# Mutating a nanobody against a PIN family toxin

The target is the PIN family toxin component of a toxin-antitoxin system from a Chloroflexota bacterium.

Target sequence: MTKFVTAVFDTNILVRLRLAKSKAIRKLWDALLAGEFELITSESILAELDRVLHYPRIFDSNRLSDESVAEFIDTLRRKAVLIEELYEVWRVDEDETDNMFLAAALETYADYLVSEDKHLRAIKYYHGVQIVGLAQFQKEIGL

Starting nanobody, numbered sequentially along the chain: DVQLQASGGGSVQAGGSLRLSCVASQNVDDFKSWGWYRQVPGSQRERVALIRDSEDPDAGSVEGRFTISRDNAKNSIYLQMNNLKPEDSAVYYCRAVLSRLYWGQGTQVTVSS

The predicted pose of the binder on its target:
């Protein structure tokens, strides 16, 4: 049985998808476009992605343009499940940004939150959500 | 906004079968995914089966005992549940995704030994 899963990606994972510097990341992007897993996101997450992609160390170093960033974000709106952040979630005490990813995952009963952030990874498991790195997630969806 | 109505729950002996239905209030051609979750009181809601925005039917789920199917002409999906076991007792929820995520009300399935 092919495993179909639902996941939230943190901002750094989404940045890596836009930059597409490895074969593994490009395969993950293709899997999203093909509907092989369900990506959950929100306007708050996409707004942070937009802001982070415009940091000079990312924007200038990778020769991005406003148009290419907008196109990427619009693709995510079309291919992912966009949720409203109307539900309150017990927040992790230290990082409001980390709370928005957990909130999205909890509100949707997502299988995974995919992150390389050590604070999120140290949680490992939170109310039915597995917090995993990119390599483990790719293994779970057969890449 | 999309409204989803789940039905077909009930009580059944172990080894029996049930067929759940979920009817959407509007045309479903653009649904990205549509399917079933279930929840035992006090536990997390868990995925049972989803049909993607592709035309392929979803694979069987829950040890191959459950089969999801989609009939766009009737704005409906179904969950055929065979060889039911007491651990399958739960409230079953219909879930659909278009631009946003929608849930239906649950339908109770009770499997007695």
């Amino acid at each position: 049985m092919t495993k179909f899963v639902t996941a939230v990606f943190d901002t750094n994972i989404l940045v890596r998808l836009r930059l597409a510097k490895s074969k593994a990341i490009r395969k993950l992007w293709d899997a999203l476009l093909a509907g092989e897993f369900e990506l959950i996101t929100s306007e708050s997450i996409l707004a942070e992605l937009d802001r982070v992609l415009h940091y000079p160390r990312i924007f200038d170093s990778n020769r991005l343009s406003d148009e290419s960033v907008a196109e990427f974000i619009d693709t995510l709106r079309r291919k992912a499940v966009l949720i409203e952040e109307l539900y309150e979630v017990w927040r992790v005490d230290e990082d409001e940004t980390d709370n928005m990813f957990l909130a999205a995952a909890l509100e949707t009963y997502a299988d995974y939150l995919v992150s390389e952030d050590k604070h999120l990874r140290a949680i490992k498991y939170y109310h039915g959500v597995q917090i995993v790195g990119l390599a483990q997630f790719q293994k779970e969806i057969g890449l | 906004d999309v409204q989803l109505q789940a039905s077909g729950g009930g009580s059944v002996q172990a080894g029996g079968s049930l067929r759940l239905s979920c009817v959407a209030s509007q045309n479903v051609d653009d649904f990205k995914s549509w399917g079933w979750y279930r929840q035992v009181p006090g536990s997390q809601r868990e995925r049972v089966a989803l049909i993607r925005d592709s035309e392929d039917p979803d694979a069987g789920s829950v040890e191959g005992r459950f089969t999801i199917s989609r009939d766009n002409a009737k704005n409906s999906i179904y969950l055929q549940m065979n060889n039911l076991k007491p651990e399958d007792s739960a409230v079953y929820y219909c879930r659909a995704v278009l631009s946003r995520l929608y849930w239906g009300q649950g339908t109770q399935v009770t499997v007695s030994s």

All structures and effects on binding here are computed predictions, plausible guesses rather than measurements.

## What do S33T, D58Y and S99R do together?

Predicted affinity is lower. In the starting binder, Ser33 in CDR1 hydrogen-bonds to the target's Glu38, Asp58 in CDR2 has no lasting contact, and Ser99 in CDR3 grazes the target's Leu82. The variant cannot be placed reliably, and no single mutation can be blamed. The starting design remains the baseline.

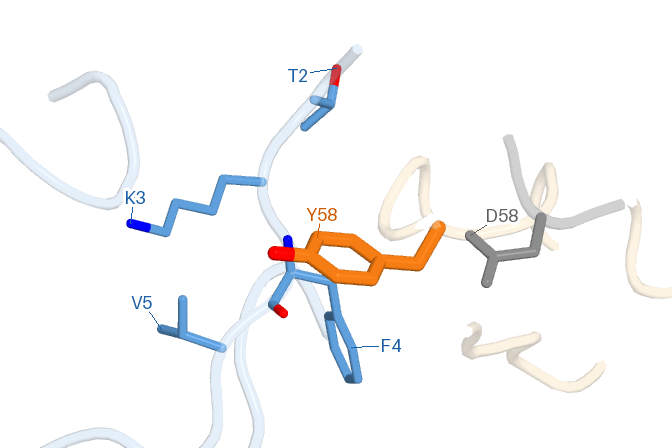
D58Y overlaid on the baseline pose, with the old side chain gray, the new one orange, and target residues Thr2, Lys3, Phe4 and Val5 blue. In every panel, a dashed line is a polar contact in that particular model; the discussion ignores those that don't recur across predictions.

## How does K32R fare?

It lowers predicted affinity and is dropped. The binder's Lys32, in CDR1, hydrogen-bonds to the target backbone at Arg78 and Ala80. Arginine keeps the positive charge, but this variant's binding position is too uncertain to explain the loss.

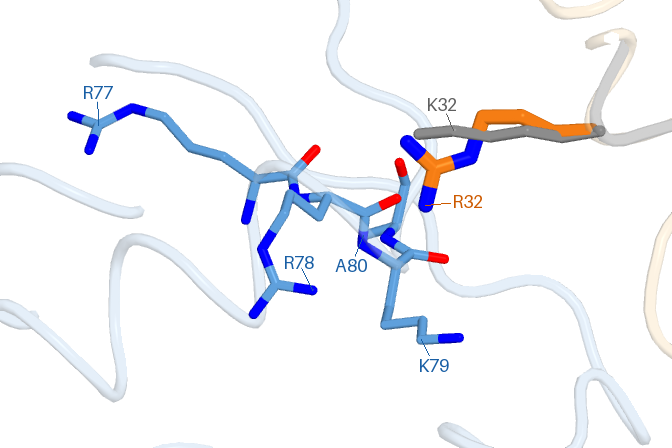
K32R overlaid on the baseline pose, near target residues Arg78, Lys79 and Ala80.

## What about R95H with L101F?

Predicted affinity is much lower, so neither stays. In the baseline's CDR3, Arg95 forms a salt bridge with the target's Glu38, and Leu101 rests against the target's Thr108. Histidine, shorter and mostly neutral, probably cannot keep that bridge, though without a dependable modelled complex the bulkier phenylalanine is also suspect.

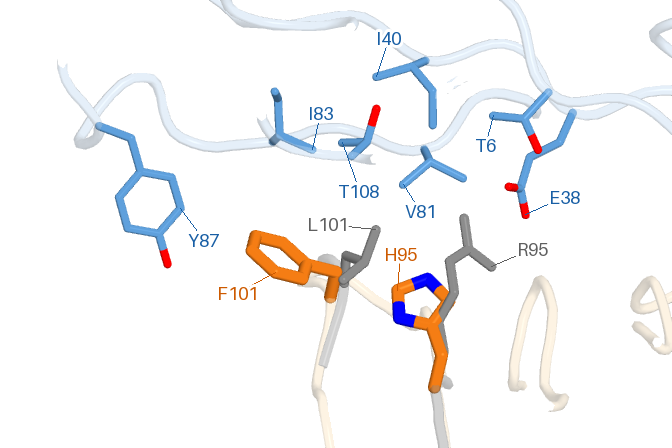
R95H and L101F overlaid on the baseline pose, with target residues including Glu38, Val81 and Thr108.

## Does S99T change anything?

Yes, predicted affinity is lower, and the baseline stands. The binder's Ser99 only brushes the target's Leu82. Threonine adds a methyl group and leaves the placement uncertain, which so faint a contact does not explain.

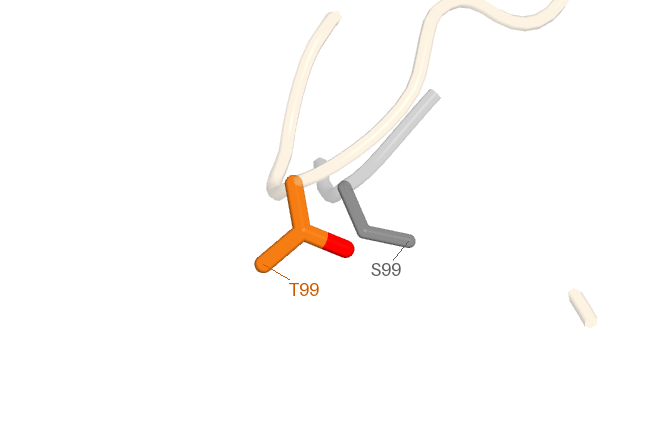
S99T, with no target residue close enough to draw.

## What happens with D29Y?

The variant has higher predicted affinity and becomes the baseline. Neither aspartate nor tyrosine at this CDR1 position keeps in contact with the target, but the binder's framework Tyr37 now lies against the target's Tyr109. The benefit may therefore be indirect.

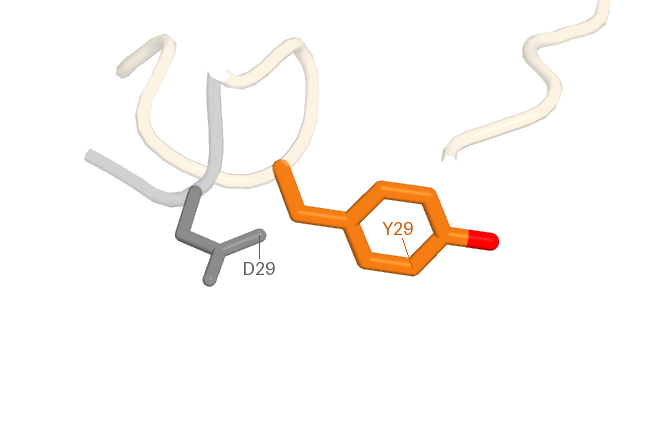
D29Y, with the old binder overlaid on the new pose and no target residue near enough to draw.

## Where do P57Y and V97T lead?

To higher predicted affinity, and both are carried forward. Position 57 in CDR2 has no persistent contact before or after. In CDR3, Thr97 sits against the target's Val81 as valine did, keeping the branched shape while adding a hydroxyl. These contacts do not reveal which mutation helps.

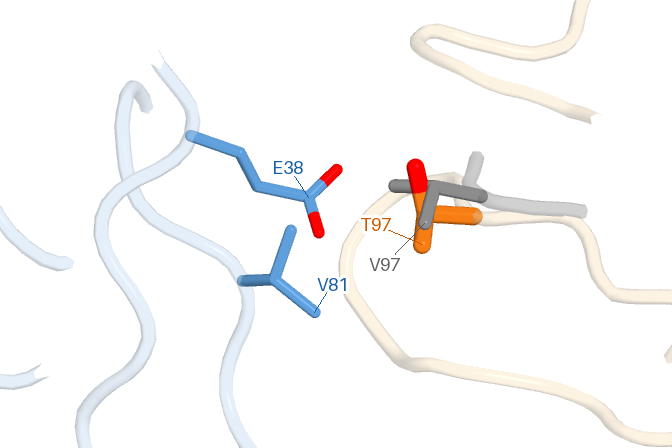
V97T beside target residues Glu38 and Val81.

## How do R52N, D58Y and L98N combine?

They give much lower predicted affinity and are discarded. In the baseline, Arg52 in CDR2 leans on the target's Phe4, Leu98 in CDR3 skims the target's Val81, and the binder's Asp58 has no regular partner. No trustworthy arrangement emerges for the variant, so the cause stays open.

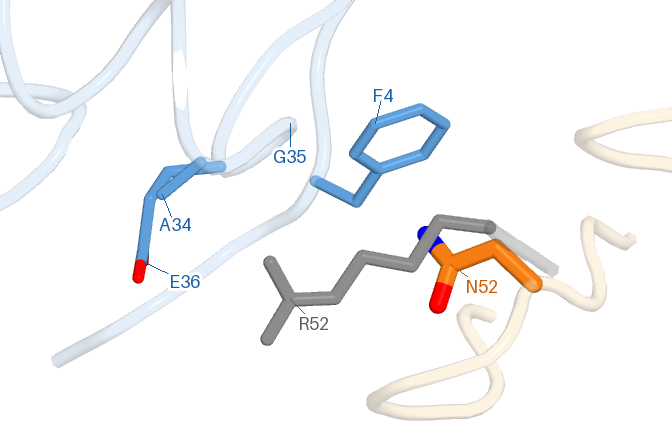
R52N overlaid on the baseline pose, near target residues Phe4, Gly35 and Glu36.

## What does K32R do on this baseline?

Predicted affinity is far lower, so lysine stays. Here the binder's Lys32 hydrogen-bonds to the backbone of the target's Arg78. With arginine the complex is poorly defined, leaving no contacts to interpret.

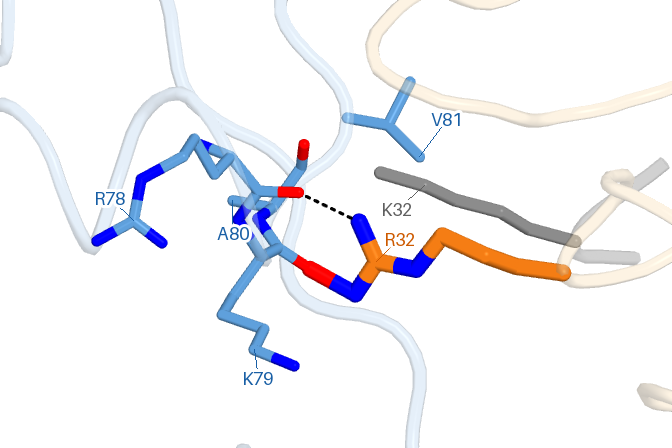
K32R with target residues Arg78, Lys79, Ala80 and Val81.

## What is the effect of S54D?

Much lower predicted affinity rules it out. Neither residue at this CDR2 position holds a contact with the target, yet the binder moves. The added negative charge might disturb the loop or its approach, but the contacts offer no direct explanation.

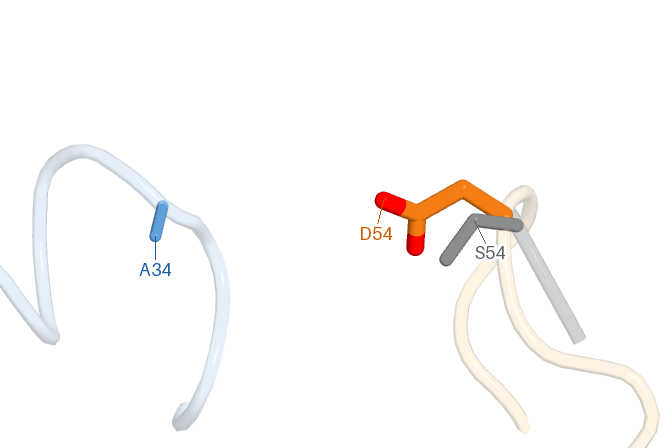
S54D near the target's Ala34.

## How does R95Y compare?

Its predicted affinity is far lower than the baseline's, and arginine is retained. The binder's Arg95 pairs with the target's Glu38, whereas the tyrosine variant finds no convincing position. A neutral ring cannot form that salt bridge, a likely reason for the loss.

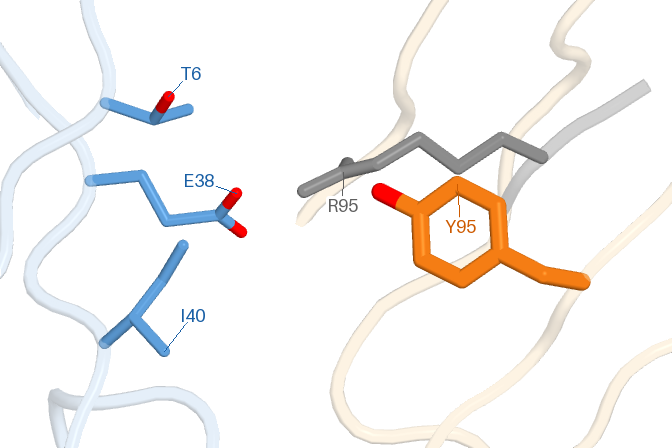
R95Y with target residues Thr6, Glu38 and Ile40.

## And S33Y with R95K?

Predicted affinity is again much lower, leaving the baseline unchanged. The binder's Ser33 touches the target's Phe4 and joins Arg95 in holding the target's Glu38. The variant cannot be positioned with confidence. Lysine keeps the charge but has less reach, and tyrosine may crowd the site, so either could be responsible.

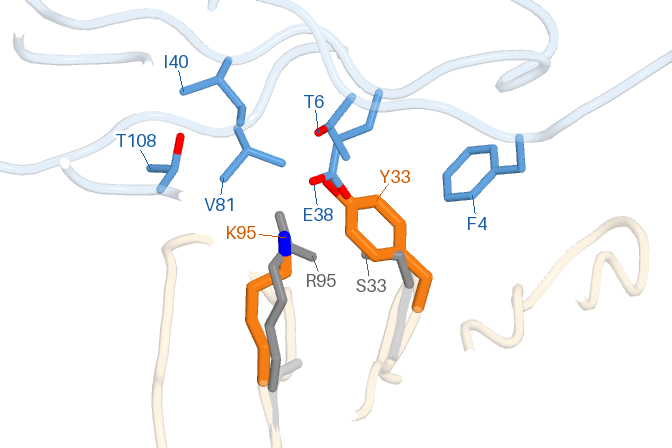
S33Y and R95K overlaid on the baseline pose, with target residues including Phe4, Thr6 and Glu38.

## What comes of R52N, D53G and S99T?

Predicted affinity is higher, and all three enter the baseline. The binder's Asn52 keeps arginine's contact with the target's Phe4 and adds a hydrogen bond to the target backbone at Gly35. Position 53 in CDR2 still has no stable contact. The binder's Thr99, like the serine it replaces, makes a backbone-to-backbone hydrogen bond with the target's Leu82.

The new bond is a tempting explanation, but R52N and S99T each appeared earlier in variants that lost ground. Context seems to matter, perhaps including the flexibility of Gly53.

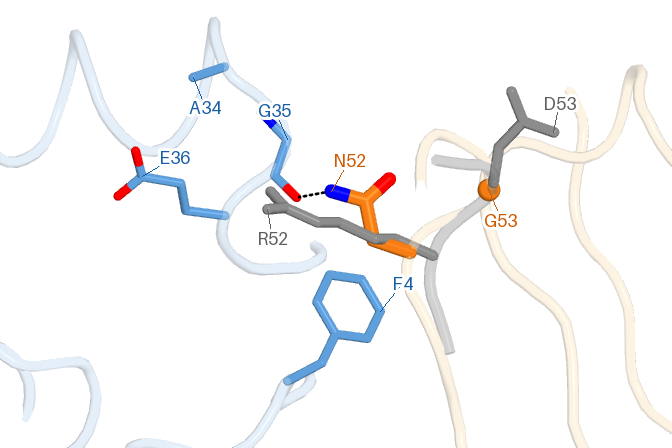
R52N and D53G near target residues Phe4, Ala34, Gly35 and Glu36.

## How does K32R behave alongside these mutations?

This time it gives higher predicted affinity and is kept. The binder's Arg32 preserves lysine's hydrogen bonds to the target backbone at Arg78 and Ala80, and also presses against the target's Lys79. Framework Arg47 gains contact with the target's Lys3, although both are positive.

Since the same mutation lost twice before, the preceding trio presumably changed the setting enough for arginine to fit.

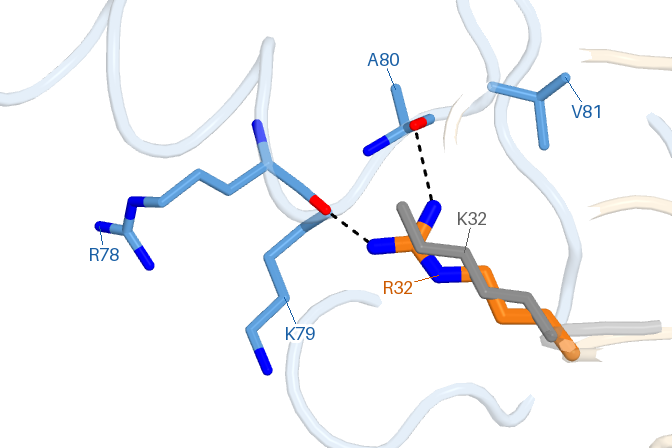
K32R beside target residues Arg78, Lys79, Ala80 and Val81.

## What do S33T, D56P and D58Y bring?

They bring lower predicted affinity and are set aside. The binder's Thr33 keeps serine's contacts with the target's Phe4 and Glu38, while CDR2 positions 56 and 58 remain without steady partners.

Elsewhere, the binder's Tyr57 settles against the target's Lys3 and Phe4, but its Tyr37 leaves the target's Tyr109, and its Arg47 parts from the like-charged Lys3. This trade may be unfavorable, though it cannot be traced to one mutation.

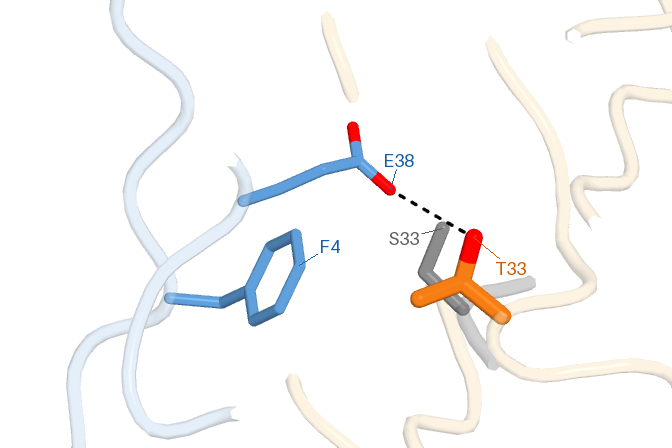
S33T with target residues Phe4 and Glu38.

## What follows from S54T, R100Y and L101S?

Predicted affinity is much lower, so the baseline holds. Beforehand, the binder's Ser54 has no consistent contact, its Arg100 lightly touches the target's Val81, Leu82 and Glu84, and its Leu101 meets the target's Thr108. Trading leucine for small, polar serine could remove useful packing, but the variant's placement is unreliable and the mutations are not separated.

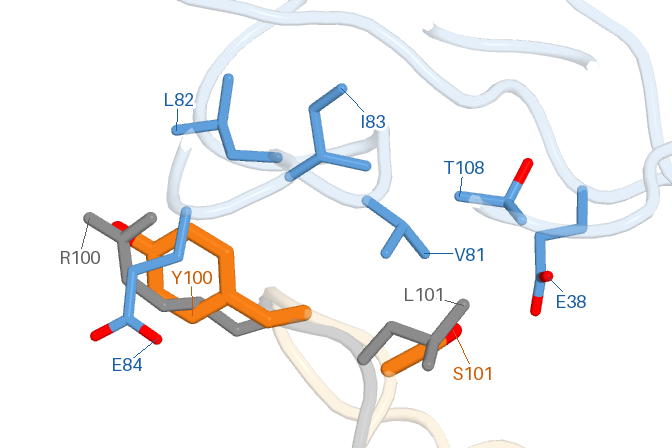
R100Y and L101S overlaid on the baseline pose, with target residues including Val81, Glu84 and Thr108.

## How does S54D fare with L98N?

The pair has far lower predicted affinity and is rejected. The binder's Asp54 finds no lasting partner, and its position 98 swaps a glancing contact with the target's Val81 for one with Ala80. The nanobody shifts, separating its Ser33 from the target's Phe4 and its Tyr37 from the target's Tyr109. The charge on its Arg47 also moves away from the target's Lys3. S54D alone caused a shift too, making it a plausible contributor.

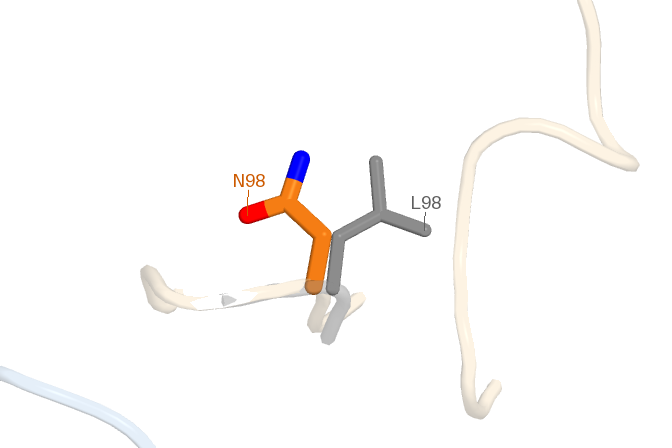
L98N, with no target residue close enough to show.

## What does N52D do?

It makes predicted affinity much lower, and asparagine stays. The binder's Asp52 still touches the target's Phe4 but loses the hydrogen bond to the target backbone at Gly35. Aspartate has a similar shape without the amide donor, which probably explains the missing bond. Its charge may also be unwelcome near the target's Glu36.

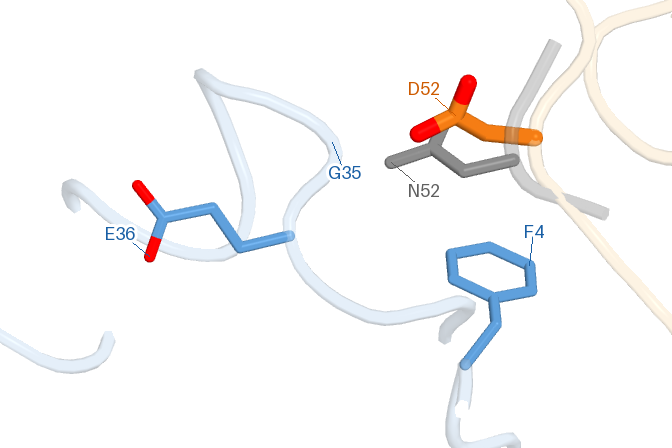
N52D beside target residues Phe4, Gly35 and Glu36.

## What does this target want from a binder?

The best design carries D29Y, K32R, R52N, D53G, P57Y, V97T and S99T. Its predicted affinity is much higher than the starting nanobody's, and its interface is modelled with confidence.

Final sequence: DVQLQASGGGSVQAGGSLRLSCVASQNVYDFRSWGWYRQVPGSQRERVALINGSEDYDAGSVEGRFTISRDNAKNSIYLQMNNLKPEDSAVYYCRATLTRLYWGQGTQVTVSS

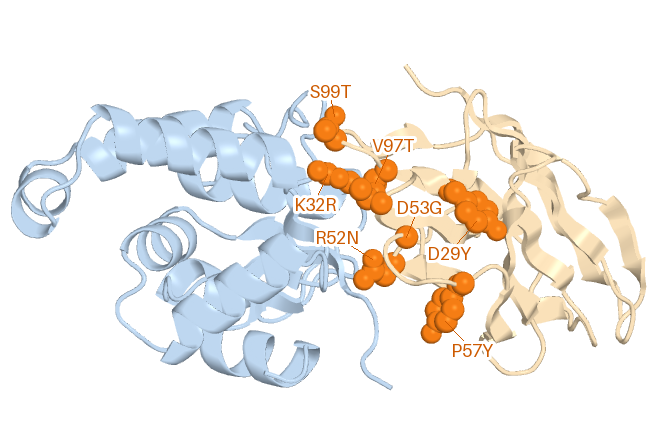
The whole final complex, with the target pale blue, the binder pale orange, and side chains that differ from the start as orange spheres.

The predictions favor a polar cluster around the target's Glu38: arginine at binder position 95 for a salt bridge, with the small hydroxyl side chains of Ser33 and Thr97 for hydrogen bonds. They also favor bonds to the target's backbone, from the binder's Arg32 to Arg78 and Ala80, from its Asn52 to Gly35, and from its main chain at Thr99 to Leu82.

Packing surrounds these bonds. The binder's Ser33, Leu50 and Asn52 meet the target's Phe4, its Thr97 meets Val81, and its hydrophobic Leu101 meets Thr108. In the framework, Tyr37, Arg45 and Trp103 gather on the target's Tyr109, Gln44 touches the target's His127, and Arg47 bonds to the target's Asp111 and the backbone of Phe4. These framework positions were never varied.

The predictions argue against replacing the binder's Arg95 or putting aspartate at 52 or 54. Variants altering Ser33, Asp58, Leu98, Arg100 or Leu101 also lose ground, though always with other mutations present. Even a conservative swap depends on its surroundings: arginine at 32 is favored only once R52N, D53G and S99T are in place.